# Substitutions in a nanobody against a BrnT family toxin

The target is a BrnT family toxin from an unclassified Acidiphilium, possibly just one domain of it.

Target sequence: MIFEWNEAKRERVLTERGIDFLDLAASLFDGRAVITMPSRRGDEERFITIGLIEGRSFALVWVRRDEAIRLITARRARDGEERTYRTVHG

Starting nanobody, numbered sequentially along the chain: EVQLVESGGGLVQPGGSLRLSCAASGRTDNIESMGWYRQAPGKGRELVAGIRVLTGSTGYADSVKGRFTISRDNAKNTLYLQMNSLRPEDTAVYYCAFLEVSPSATSGRAYLYWGQGTLVTVSS

Predicted starting complex, target first:
Amino acid sequence: MIFEWNEAKRERVLTERGIDFLDLAASLFDGRAVITMPSRRGDEERFITIGLIEGRSFALVWVRRDEAIRLITARRARDGEERTYRTVHG
Amino acid sequence: EVQLVESGGGLVQPGGSLRLSCAASGRTDNIESMGWYRQAPGKGRELVAGIRVLTGSTGYADSVKGRFTISRDNAKNTLYLQMNSLRPEDTAVYYCAFLEVSPSATSGRAYLYWGQGTLVTVSS
């Protein structure tokens, strides 16, 4: 599995939110139970993957690129996203 | 580029110990982090322990803290997991993973490599 990202964005998200979205992506795409939803904006289809890591829910925003997954940003999951996850995976 | 082979799994009694090894071959000079994951039957895969190469910082799942220790050798070609005070709930297939990060001025690229897994069974 191949990831790509903007370095300044990774550093900003880490500094501002305490989330390293590369580490998050490696964990969320490890085969654990997740949900993935399309996220609409303009001309590019993005995806949001929601998963649990040590009891905390996170959202990873990404796009598909040829052979790679381009990581855009990450945050804690919103209450509605966590509820959807729990409904699907218990 | 990187190939990972786990070993050291087996059958052990509760309270026993095992040491898992993950031998890496290929290019290992750009590895940013390494980790051990496990997947019990019918469950999702979970992170057990991780280590960041640059800082040496380690992290553990709450369920294994104080019992498991992640480490690597001086040559940095082998990752280890020392598992002590084993319990039946530790029964799982254990996988190692290496995260290779390619250098770039403005855009990063990373490759996540997985081993094939080694089975650990903790039973009387």

All structures and binding outcomes here are computed rather than measured.

## P103I

Could P103I give the binder a tighter hold on the target?

Prediction: Yes, a tighter hold. The starting design has no reliable pose, whereas this candidate docks with I103, in CDR3, against target E7. Replacing proline may free the loop's backbone while adding a useful nonpolar surface. This becomes the baseline.

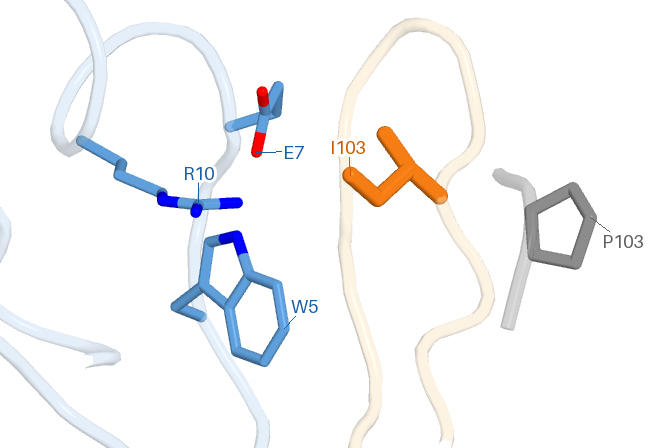
P103I near target W5, E7 and R10, with the old side chain gray, the new one orange and target residues blue. The close-ups each come from a single predicted structure, whose polar contacts are dashed; the text goes by what most predictions agree on, which may be fewer bonds.

## G108Y

Does G108Y make the binder stick better to the target?

Prediction: No, it makes binding much worse. In the baseline, G108 of CDR3 forms a backbone hydrogen bond with target W5. With tyrosine, no dependable pose emerges, perhaps because this stretch needs glycine's small size or flexibility. The baseline stays.

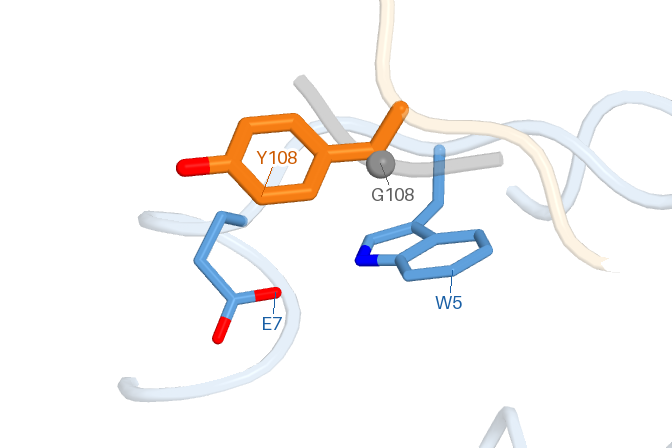
G108Y with target W5 and E7.

## G108V

Does G108V reduce how well the binder holds onto the target?

Prediction: Yes, the hold is greatly reduced. Valine is smaller than tyrosine, yet the binder again cannot be placed reliably. Its branched side chain may hinder the backbone pairing with target W5. Glycine is kept.

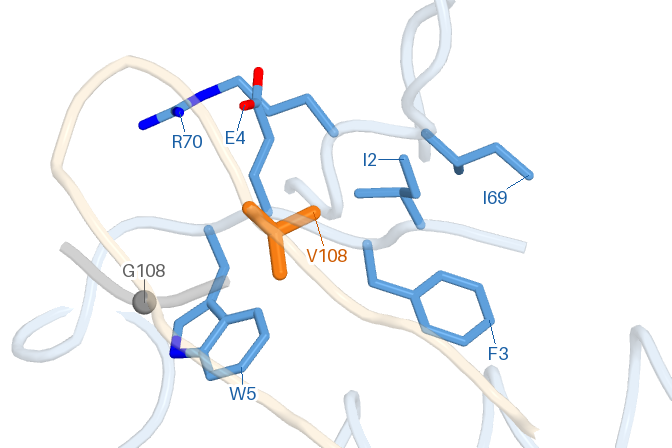
G108V laid onto the baseline's pose, with target I2, F3, E4 and W5.

## L99K

Does binding get worse or better with L99K?

Prediction: Worse, most likely. L99 in CDR3 rests against target L22, and the lysine candidate has no clear docking position. A charge probably suits this hydrophobic contact poorly, so leucine stays.

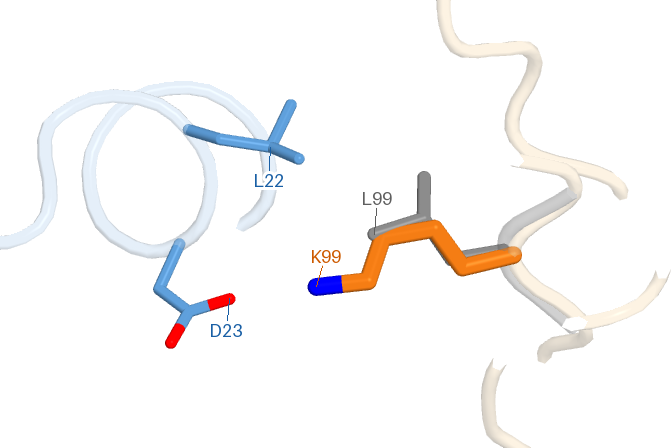
L99K with target L22 and D23.

## G108N

In which direction does G108N shift affinity for the target?

Prediction: Downward; affinity likely drops, though less than with tyrosine or valine. The pose that pairs binder G108 with target W5 becomes uncertain. Asparagine can adopt some backbone angles typical of glycine, which might soften the loss. The baseline is unchanged.

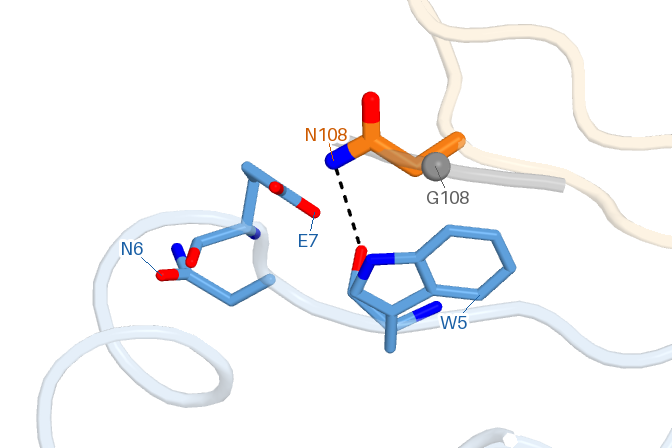
G108N with target W5, N6 and E7.

## R52S+G108N+R109K

Is R52S+G108N+R109K likely to make the binder stickier toward the target?

Prediction: No, likely far less sticky. In the baseline, R52 of CDR2 forms salt bridges with target D20 and D23, despite lying near the positive target R10. R109 of CDR3 touches target I2 and pairs with target E4.

The candidate has no trustworthy pose. G108N alone costs less, so the other substitutions probably add harm, but their shares cannot be separated. None is kept.

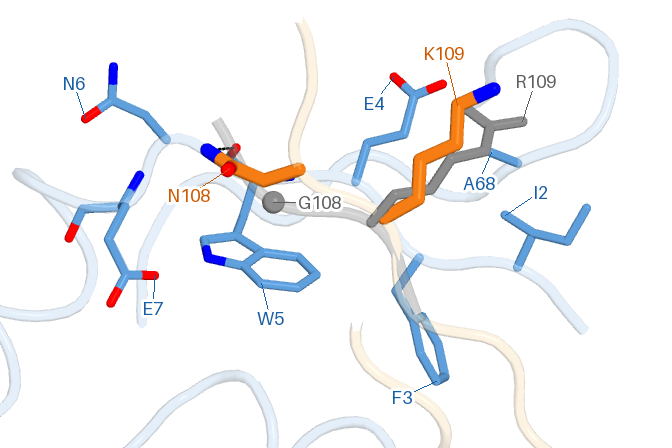
R109K and G108N along target I2 through E7.

## L112P

Could L112P tighten the binder's grip on the target?

Prediction: No, a looser grip. L112 in CDR3 makes a backbone hydrogen bond with target M1 and leans on target A26. Proline lacks a backbone NH and restricts the chain, which may explain why the docking becomes uncertain. The baseline stands.

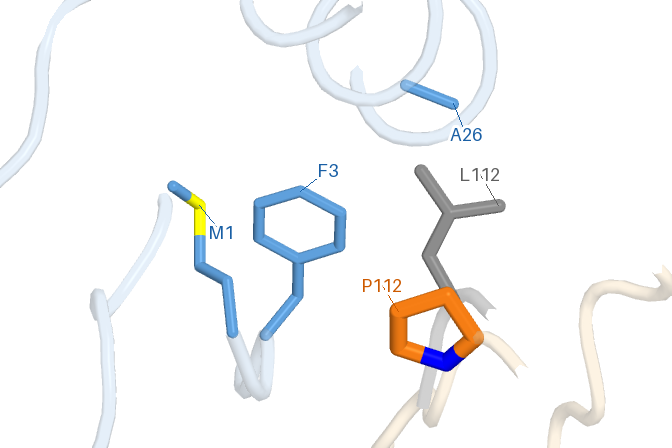
L112P with target M1, F3 and A26.

## S104I+S107N+A110V

Does S104I+S107N+A110V help the binder stick to the target?

Prediction: No, binding is much worse. Among these CDR3 residues, S104 has no consistent target contact and S107 only grazes target W5. A110 forms a backbone hydrogen bond with target F3 and nestles against target F3, W5 and L22.

No reliable pose remains. Crowding by valine is plausible, but no substitution is tested alone, and all are dropped.

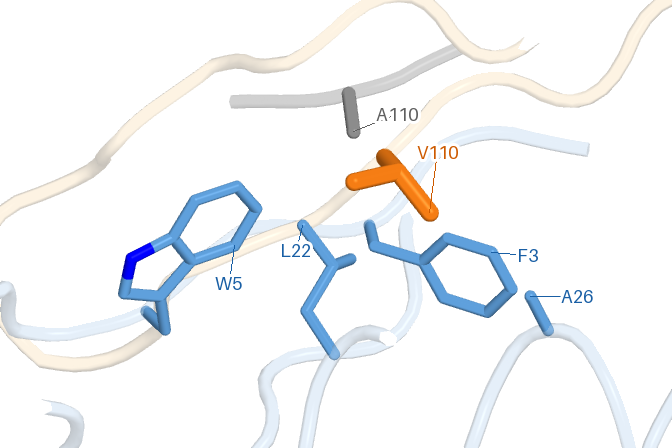
A110V laid onto the baseline's pose, with target F3, W5, L22 and A26.

## E32Y

Does E32Y weaken the binder's hold on the target?

Prediction: No, the hold becomes firmer. E32 in CDR1 forms a salt bridge with target R10, while Y32 hydrogen-bonds to both target R10 and D20. A neutral hydroxyl may suit this patch of mixed charges better than an acid.

Elsewhere, binder R52 loses its bridge to target D20, and binder D62 no longer sits near the like-charged target E54. This candidate becomes the baseline.

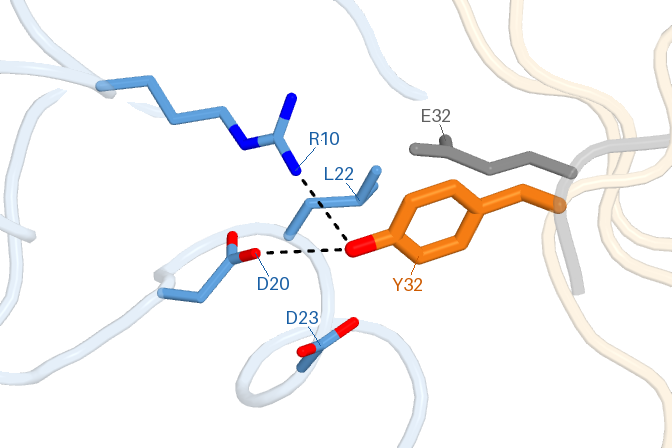
E32Y with target R10, D20, L22 and D23.

## Y111E

Is binding worse or better with Y111E?

Prediction: Most likely neither. Tyrosine and glutamate at this CDR3 position both lie against target I2, suggesting that the ring is dispensable. Binder R109 loses its salt bridge with target E4 at no evident net cost. The baseline keeps Y111.

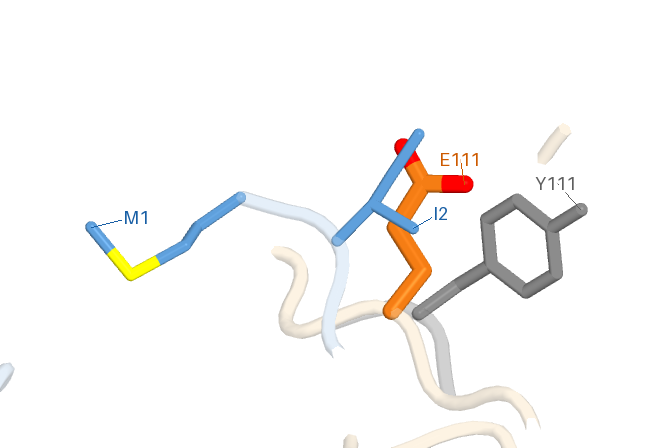
Y111E with target M1 and I2.

## S107A

Which way does S107A move affinity for the target?

Prediction: Neither direction; affinity is likely unchanged. Alanine, like serine, only brushes target W5, so the hydroxyl seems to contribute little. S107 is retained.

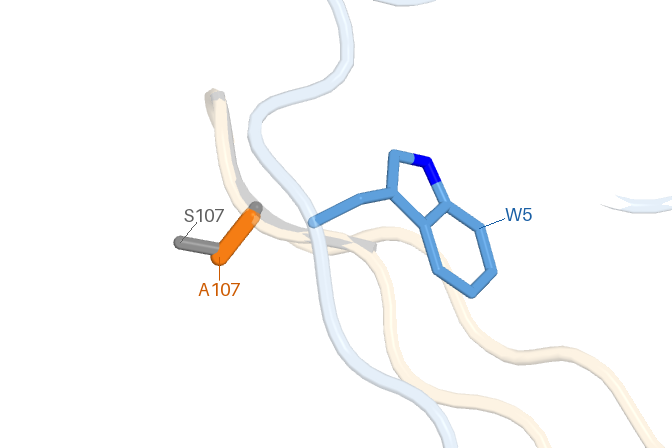
S107A with target W5.

## G108D

Is G108D likely to make the binder stickier?

Prediction: No, likely much less sticky. The binder's pose, with its backbone bond to target W5, is again unresolved. Aromatic, branched, polar and acidic replacements all fare worse, pointing to a need for glycine itself. The baseline stays.

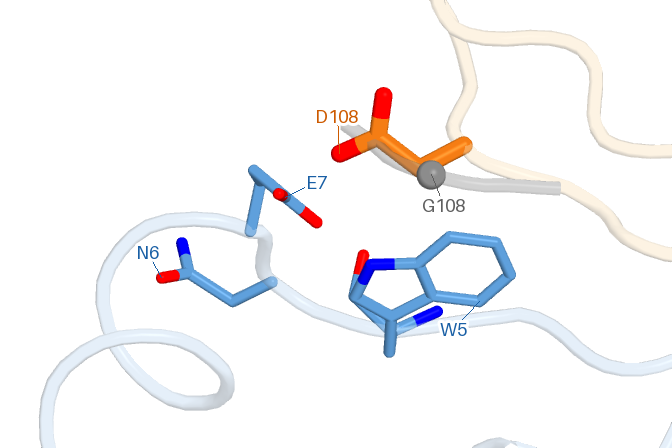
G108D with target W5, N6 and E7.

## R52K

Could R52K give the binder a tighter hold?

Prediction: No, the hold stays similar. Lysine preserves the salt bridge with target D23, so either positive side chain appears adequate. A new contact between binder R45 and target G31 brings no clear gain, and R52 remains.

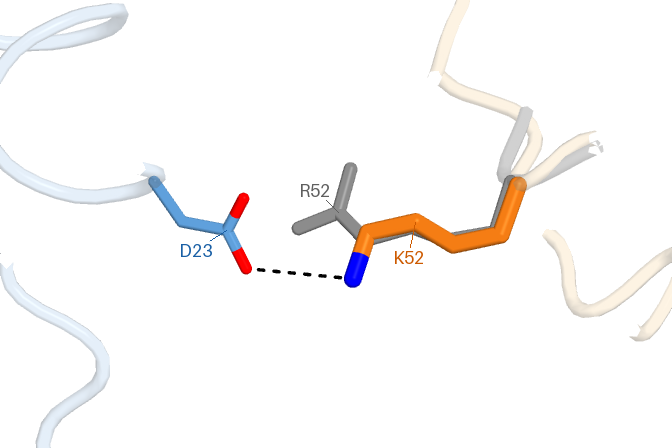
R52K with target D23.

## R109K+A110F+L112D

Does R109K+A110F+L112D improve binding to the target?

Prediction: No, it makes binding far worse. In the baseline, R109 touches target I2 and forms salt bridges with target E4 and E67. A110 fits against target F3 and W5, while the binder's A110 and L112 make backbone bonds to target F3 and M1, respectively.

The candidate cannot be docked with confidence. Phenylalanine may be too large, or aspartate too polar, but neither effect is isolated. The set is discarded.

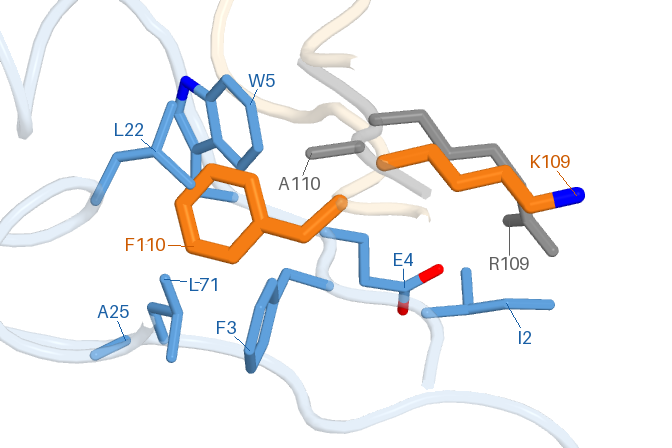
A110F and R109K laid onto the baseline's pose, with target I2, F3, E4, W5 and L22.

## M34K+Y111E+L112Y

Does M34K+Y111E+L112Y reduce the binder's hold on the target?

Prediction: No, the hold becomes much firmer. Binder Y112 keeps the backbone bond to target M1 and adds contact with target F3. E111 still meets target I2, and position 34 in CDR1 has no stable target contact before or after.

Binder Y32 gives up its hydrogen bond to target R10, gains one to target D23, and settles against target L22 and D23. Binder Y37 and L99 lose contact with target D30 and L22, respectively.

Aromatic packing by Y112 is a plausible contributor, and Y111E alone changes little, but no single substitution can be credited. All three enter the baseline.

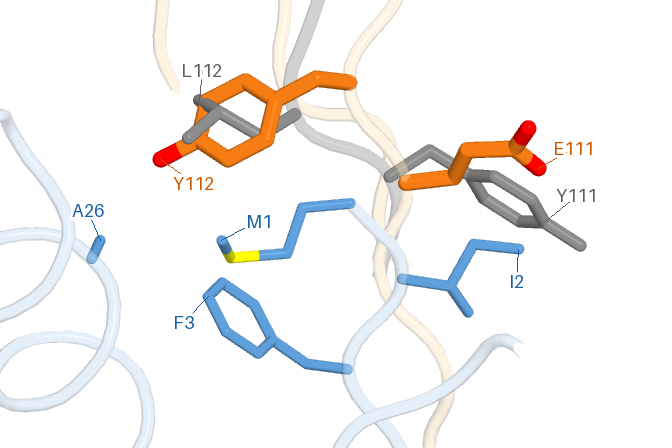
L112Y and Y111E with target M1, I2, F3 and A26.

## S107N+G108Q+R109W

Does binding get worse or better with S107N+G108Q+R109W?

Prediction: Much worse, most likely. In the baseline, S107 skims target W5, G108 bonds to its backbone, and R109 lies against target I2. The candidate has no dependable pose. Losing glycine could be enough, given the single substitutions there, though the others may contribute. The baseline is unchanged.

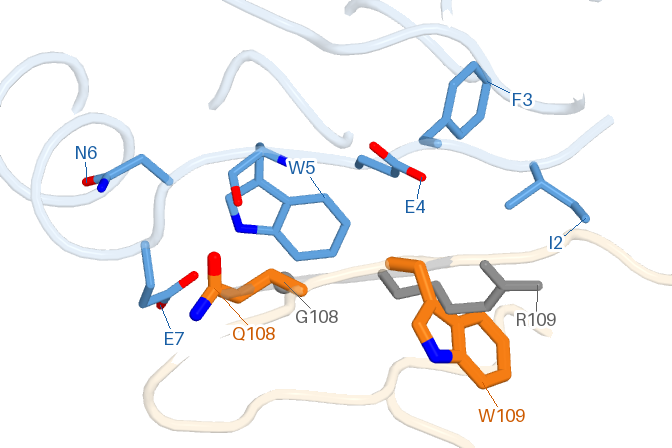
G108Q and R109W along target I2 through E7.

## R52Y+T106Y+E111V

In which direction does R52Y+T106Y+E111V shift affinity?

Prediction: Sharply downward; affinity likely drops. The binder still docks, but Y52 makes only glancing contact with target D23, where arginine forms a salt bridge. In CDR3, Y106 keeps threonine's backbone bond to target E7, and V111 still touches target I2.

Binder Y32 loses contact with target L22. Framework L47 loses its packing and backbone bond with target D30, which binder Y37 now touches. The missing salt bridge may matter, but the substitutions are not separated. None is carried forward.

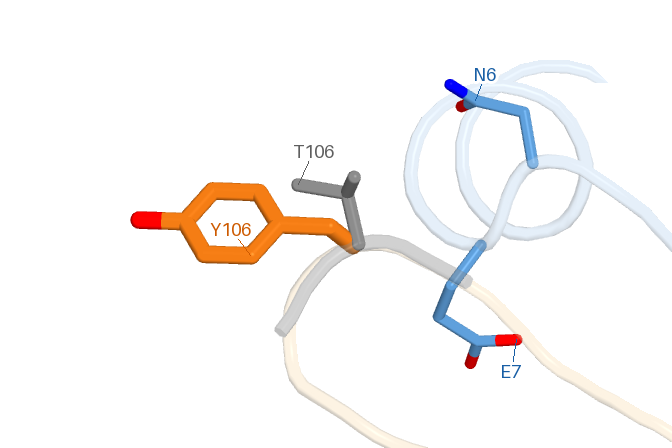
T106Y with target N6 and E7.

## The best design and what the target favors

The best design carries E32Y+M34K+P103I+Y111E+L112Y. It has a confidently modelled interface and is predicted to bind far better than the start.

Final sequence: EVQLVESGGGLVQPGGSLRLSCAASGRTDNIYSKGWYRQAPGKGRELVAGIRVLTGSTGYADSVKGRFTISRDNAKNTLYLQMNSLRPEDTAVYYCAFLEVSISATSGRAEYYWGQGTLVTVSS

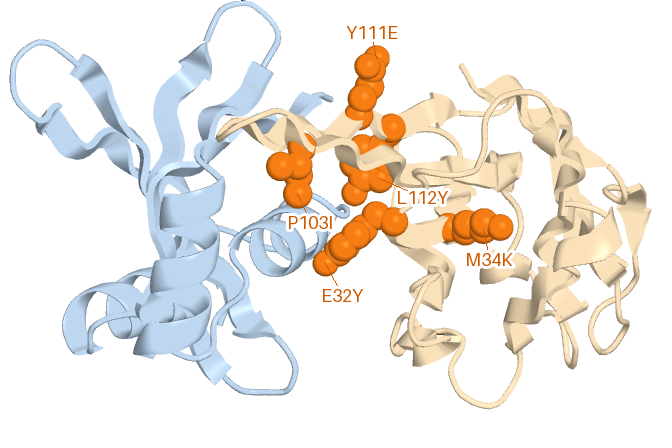
The whole final complex, with the target pale blue, the binder pale orange and side chains that differ from the start as orange spheres.

The predictions favor a CDR3 that runs along the target's N-terminal strand, with binder T106, G108, A110 and Y112 making backbone hydrogen bonds to target E7, W5, F3 and M1, respectively. Glycine is strongly preferred at 108. Alanine at 110 fits against target F3 and W5, and larger residues there appear only in combinations that fare poorly.

Around this pairing, the favored binder has isoleucine at 103 against target E7, valine at 101 against target W5, and tyrosine at 112 against target F3. Its R109 and E111 both contact target I2. Position 111 accepts tyrosine or glutamate, and 107 accepts serine or alanine.

Beyond CDR3, the predictions favor tyrosine at binder position 32, beside target L22 and D23, and arginine or lysine at 52 to pair with target D23. Binder L47 adds packing and a backbone bond at target D30.

The modelled outcomes argue against any side chain at 108, proline at 112 and lysine at 99. With less certainty, they also discourage bulk at 110 and removing the positive charge at 52.